The site on this MazF family toxin-antitoxin protein from Paucilactobacillus suebicus posed a double problem. Its exposed strand edges needed backbone hydrogen bonds, while its hydrophobic side chains needed covering without stranding the charges around them.

Target sequence: MALVESEDGKTRPILILETDGNGIKFFKITSKYENKSAFIKAQYFPITDWNAVGLTKPSYIDTGKIYNIDNLVSFNIKQIGILPVDDINKLAQFIREYQMRIKKLNE

Starting binder: SVEEVAEEFFRDAKEIRKKHGSKEAALRIFLRLAELLSRFSSKAEKEELARLVQERFPNRARIVYIQ

Predicted starting complex, target first:
Amino acid sequence: MALVESEDGKTRPILILETDGNGIKFFKITSKYENKSAFIKAQYFPITDWNAVGLTKPSYIDTGKIYNIDNLVSFNIKQIGILPVDDINKLAQFIREYQMRIKKLNE
Amino acid sequence: SVEEVAEEFFRDAKEIRKKHGSKEAALRIFLRLAELLSRFSSKAEKEELARLVQERFPNRARIVYIQ
Repeated sequence: MALVESEDGKTRPILILETDGNGIKFFKITSKYENKSAFIKAQYFPITDWNAVGLTKPSYIDTGKIYNIDNLVSFNIKQIGILPVDDINKLAQFIREYQMRIKKLNE
Repeated sequence: SVEEVAEEFFRDAKEIRKKHGSKEAALRIFLRLAELLSRFSSKAEKEELARLVQERFPNRARIVYIQ
């Protein structure tokens, strides 16, 4: 197995949604919020207690796209935390509200 | 019971995977978990459900670094 570096040589945090026979489905996590457009910010969920889940900076879950890491790609995973049940509920509500907003824009 | 709701979740996840592409299924399964958590008013019961789900599917709702 070979290590796969990120685009800029840095590791990136992700929130895993599901692992299946096609790989790992996930949302990206980012700390780069301030300079994003209002449209992009509308899909960023603020992690309430980012330090408690092992992150080192105020961080956001980018709910705009679900990514997949293919089973054929070599990579290393290091768990840093698990999203608490209260944040799971908040994230779910945030996603439902975002999806409703996107649906109305496409009508 | 919490255990019965956990089994309901596992059955639902299986059905969702049959009906949808893998990315859409992953999202729907996550949202279903949140819905089932909402059936309990007790934080202890919510945490137990989440624990049972993590035991079967340890990668769900994990925050990880990848390289």

The binder laid its C-terminal strand between the target segments around I14 and I80, and its second helix against target I88, A92 and I95. Nothing was measured in a lab: a prediction model supplied every structure and judged every effect.

The first step was A26I, at a second-helix alanine resting on target E18 and K25. The modelled interaction got much weaker. Isoleucine added target L17, but binder F30 lost that residue and binder L27 lost target I95, suggesting that the bulk displaced the helix.

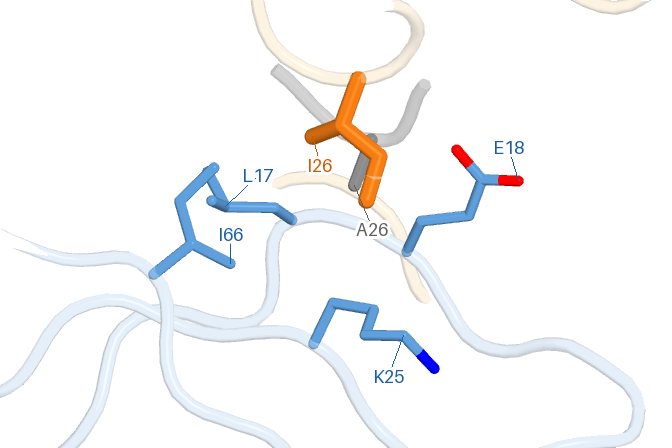
A26I beside target L17, E18 and K25, with the old side chain gray, the new one orange and target residues blue. Each close-up shows one of several predicted models, with close polar atoms joined by dashes; the text goes by what most predictions agree on, which may be fewer bonds.

Next came L31F, Q54R and I63L. In the second helix, L31 lay on target A92 and I95; in the third, Q54 grazed target I82; in the strand, I63 met target I29, V53 and I80. Predicted binding improved, and this became the parent. F31 extended to target R96 and R54 settled on I82, while L63 made only light contact in this model. The broader helical coverage may have helped, though no mutation was isolated.

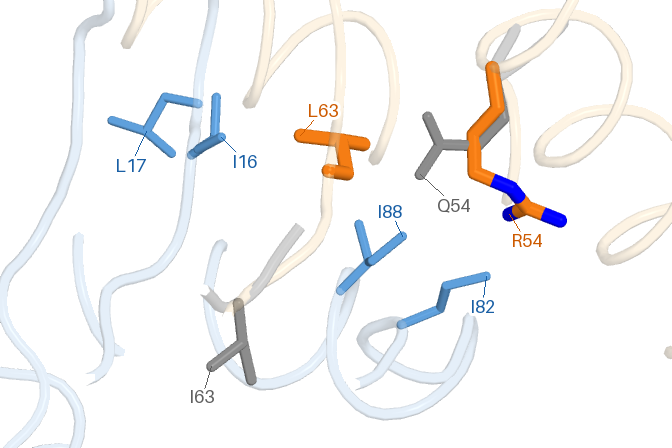
I63L and Q54R near target I16, L17, I82 and I88, with the old binder laid onto the new pose.

R60L replaced a loop arginine that by then only brushed target E18 and T19. It was predicted to strengthen binding and was kept. Leucine merely skimmed target I16 and L17, but binder R17 and R54 gained hydrogen bonds to the target backbone, so the benefit may have been indirect.

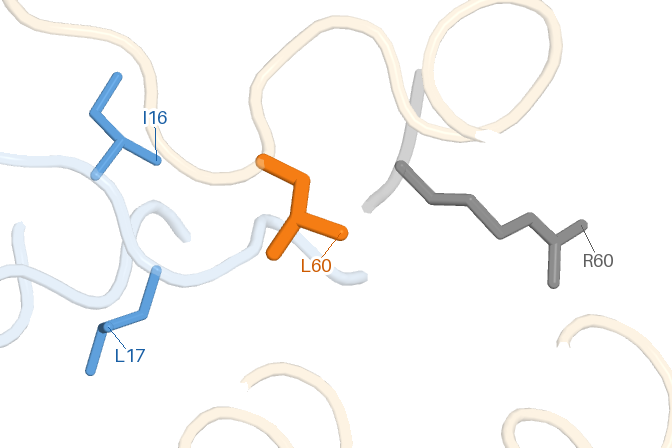
R60L near target I16 and L17, with the old binder laid onto the new pose.

The following step combined F30N, N59F and Q67M. Helical F30 covered target L17, I88, L91 and A92, loop N59 touched I16 and T19, and terminal Q67 hydrogen-bonded to N76. The variant underperformed badly in silico. F59 kept the same partners and M67 its backbone bond, but N30 reached only target L17. Uncovering that hydrophobic patch was a likely cost.

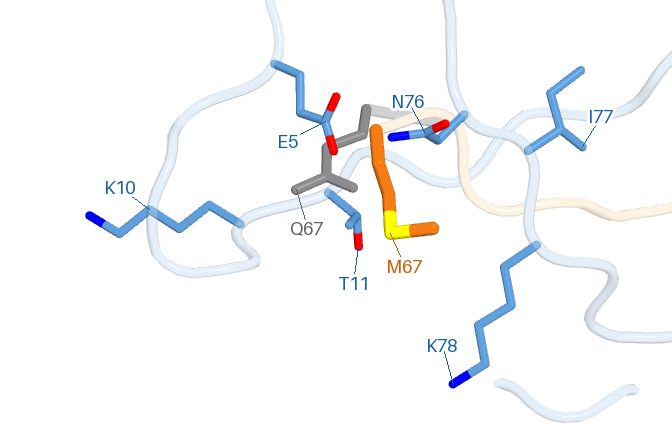
Q67M among target K10, T11, N76 and K78.

E47F, R54V, L63W and Y65L were tried together. E47 touched target V85, R54 bonded to the L83 backbone, L63 now sat among I29, V53 and I80, and Y65 covered T11 through P13 and I80. Predicted binding fell sharply. F47 made little contact, V54 lost the hydrogen bond and L65 covered less. W63 reached more residues but lost its backbone bond to target I80, perhaps by crowding the strand.

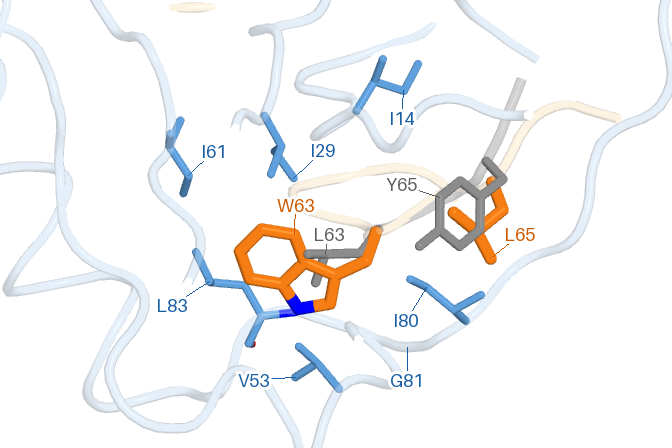
L63W and Y65L with target I29, V53, I80 and G81.

A61L enlarged a strand alanine that touched target I88 and paired with the I16 and L83 backbones. Predicted binding was essentially unchanged, so the parent stayed. Leucine added packing on target L15 and L83, possibly offset by contacts lost elsewhere.

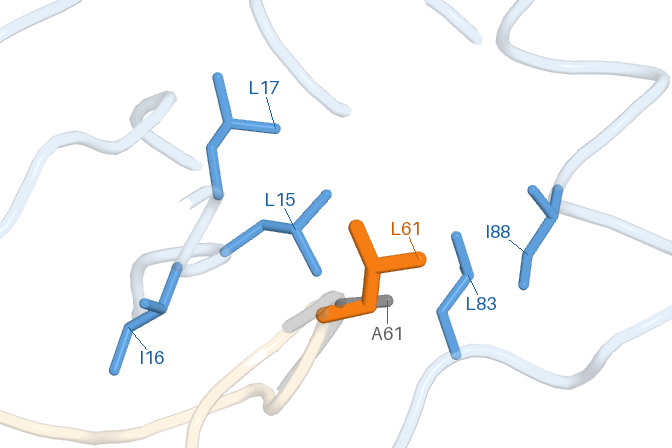
A61L among target L15, I16, L83 and I88.

Then came S22K, A26V, L37K and L63K. S22 lay loosely by target D20, N22 and K25, A26 on E18 and K25, L37 on V85 and I88, and L63 in its hydrophobic pocket. The set was expected to reduce affinity greatly. No reliable pose emerged, so contacts could not explain it, though lysines at two nonpolar sites were plausible culprits.

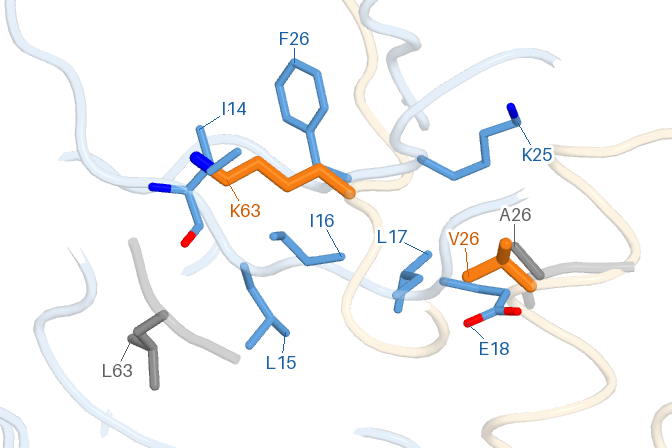
L63K and A26V near target L15, I16, E18 and K25, with the variant laid onto the earlier design's pose.

L63V shortened the leucine that contacted target L15, I29, V53 and I80 through L83. The modelled interaction held about level, and the mutation was not kept. Valine retained target I29, I80 and both backbone bonds, which apparently sufficed.

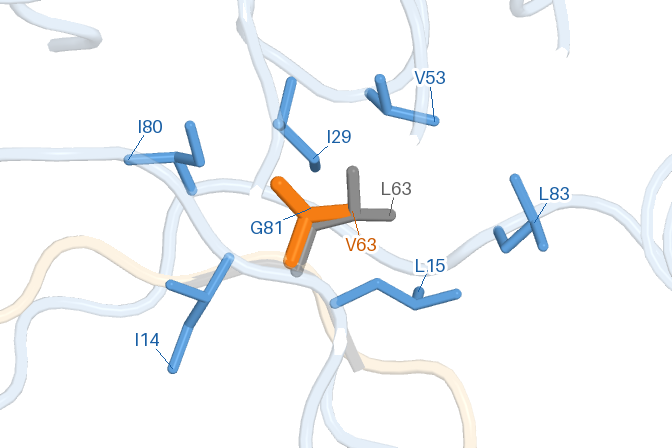
L63V facing target I29, V53, I80 and G81.

A61L and L63V returned alongside A50L and R62G. Third-helix A50 scarcely reached target V85, while strand R62 bonded to Q79 and the I16 backbone. This combination outperformed the parent in silico and replaced it. L50 covered target V85 and I88, L61 added L15, V63 held I29 and I80, and G62 kept only the backbone bond. Since A61L and L63V had each been neutral, the gain probably came from L50, G62 or the mutations acting together.

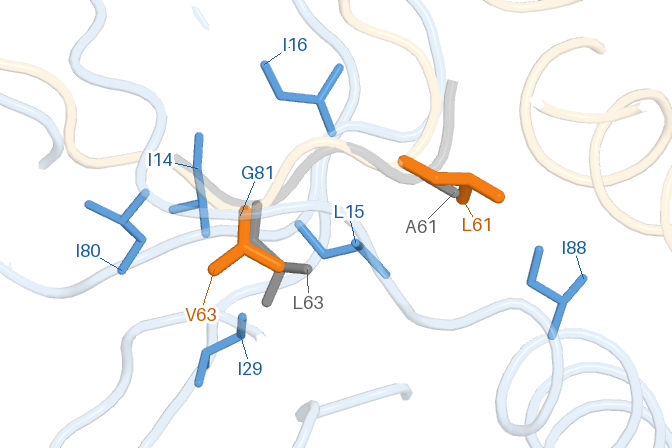
L63V and A61L with target L15, I29, I80 and I88.

A26K, K43R and P58G followed. A26 rested on target K25, third-helix K43 touched V85 and paired with D86, and loop P58 brushed Q79. Predicted binding was reduced. K26 formed salt bridges with target E18 and D20, R43 kept D86 but left V85, and G58 had no steady partner. As with A26I, binder F30 lost target L17, again hinting at too little room.

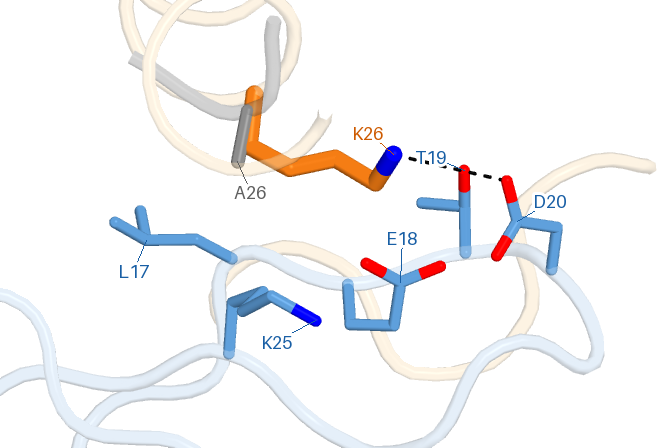
A26K beside target E18, D20 and K25.

Another step joined A25E, F31M, L60E and G62I. A25 was just within reach of target E18, F31 covered A92, I95 and R96, L60 skimmed I16 and L17, and G62 paired with I16. The modelled interaction weakened greatly. M31 and E60 kept similar contacts and I62 added packing, but E25 sat against target E18. Repulsion there, and a charge beside nonpolar I16 and L17, may both have contributed.

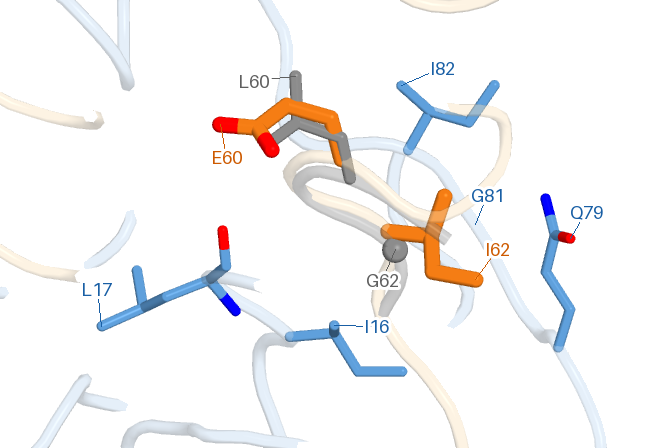
G62I and L60E near target I16, L17 and Q79.

E35K, K46L, R54V and V63Y changed residues that respectively formed a salt bridge with target R96, touched V85, bonded to Q79 and packed on I29 and I80. They were predicted to weaken binding severely. L46 kept its contact, but the salt bridge and the Q79 bond disappeared. Y63 touched more of the pocket, yet either strained it or could not repay those losses, it seemed.

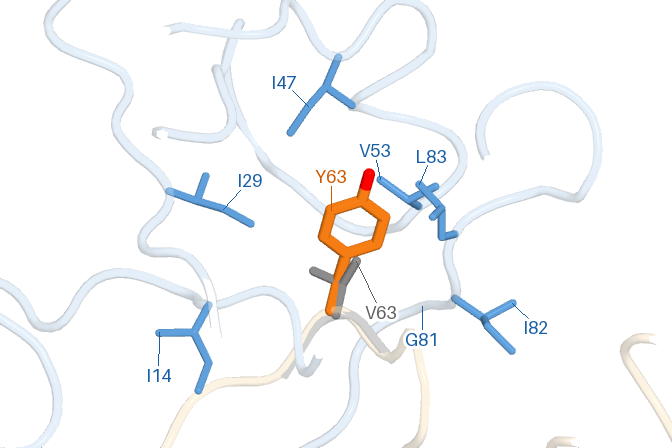
V63Y among target I29, I47, V53 and L83.

L37W altered a second-helix leucine lying on target I88. It underperformed in silico. Tryptophan added target V85, but binder L50 lost I88 and binder S38 lost its bond to N89, as though the ring had pushed its neighbours away.

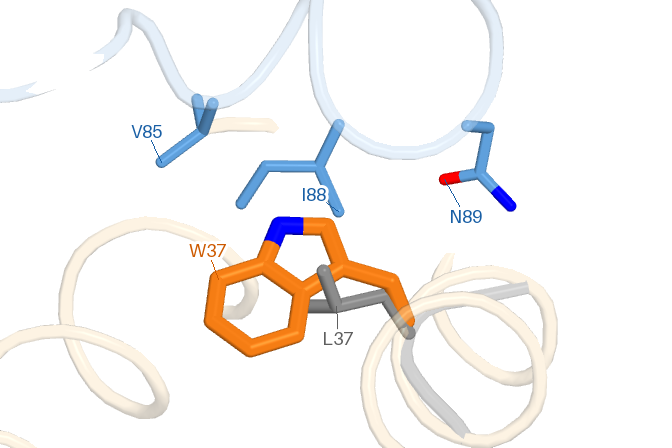
L37W against target V85, I88 and N89.

A34L replaced a second-helix alanine nestled against target N89, with a backbone hydrogen bond to it. Predicted binding declined. Leucine gained target I88 and A92, but that bond vanished and binder F30 lost L17 and I95, consistent with the helix being wedged outward.

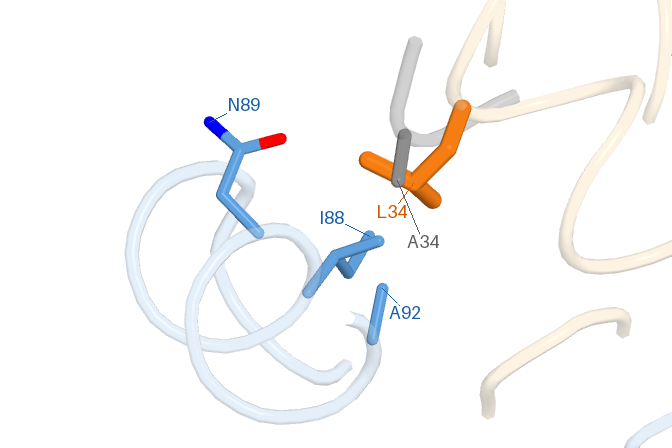
A34L against target I88, N89 and A92.

L61F changed the strand leucine packed on target L15 and I88. It was expected to reduce affinity. The backbone bonds survived, but the ring lost target L15 and binder F30 lost L17 and I88. Phenylalanine was probably too large for the space they shared.

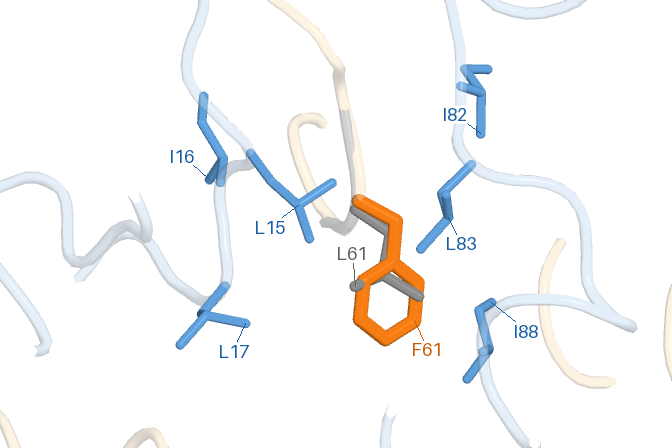
L61F among target L15, L17, L83 and I88.

V63A trimmed the valine touching target I29, I80 and G81. The modelled interaction got weaker. Alanine kept the backbone bonds but packed only on target I80, likely leaving the pocket underfilled.

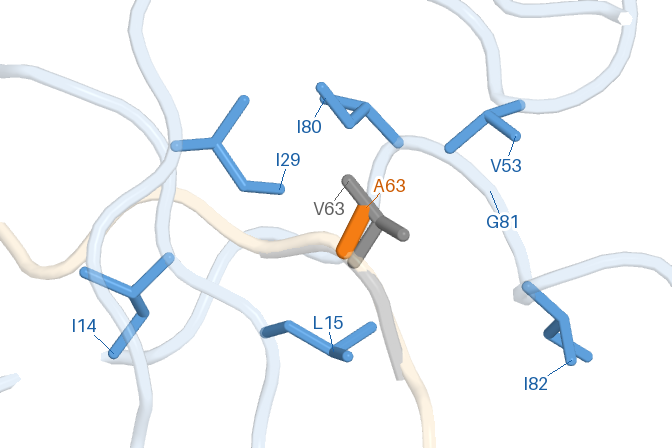
V63A facing target I29, I80 and G81.

The best design therefore carried L31F, A50L, Q54R, R60L, A61L, R62G and I63V. Its predicted binding was far stronger than the start's, with a confidently modelled interface.

Final binder: SVEEVAEEFFRDAKEIRKKHGSKEAALRIFFRLAELLSRFSSKAEKEELLRLVRERFPNLLGVVYIQ

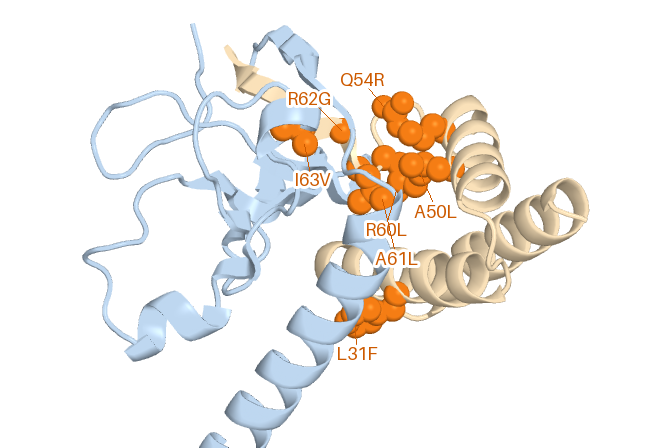
The final complex, with the target pale blue, the binder pale orange and side chains that differ from the start as orange spheres.

Overall, the predictions favored a binder strand, residues 61 to 67, paired with the backbone on both sides of the target's groove. Position 63 suited a medium aliphatic side chain reaching target I29 and I80, and position 61 accepted alanine or leucine. On the helices, the best design placed F30 and F31 over the patch around target A92 and I95, with L37 and L50 on I88, and loop position 60 did better with leucine than arginine. Its peripheral charges were complementary: binder R17, E35 and K43 met target E18, R96 and D86.

The predictions disfavored enlarging the alanines at 26 and 34, placing large rings at 37 or 61, and shrinking 63 to alanine. Less certainly, because they were seen only in combinations, they argued against a polar residue at 30, a charge or aromatic ring at 63, and an acid beside target E18.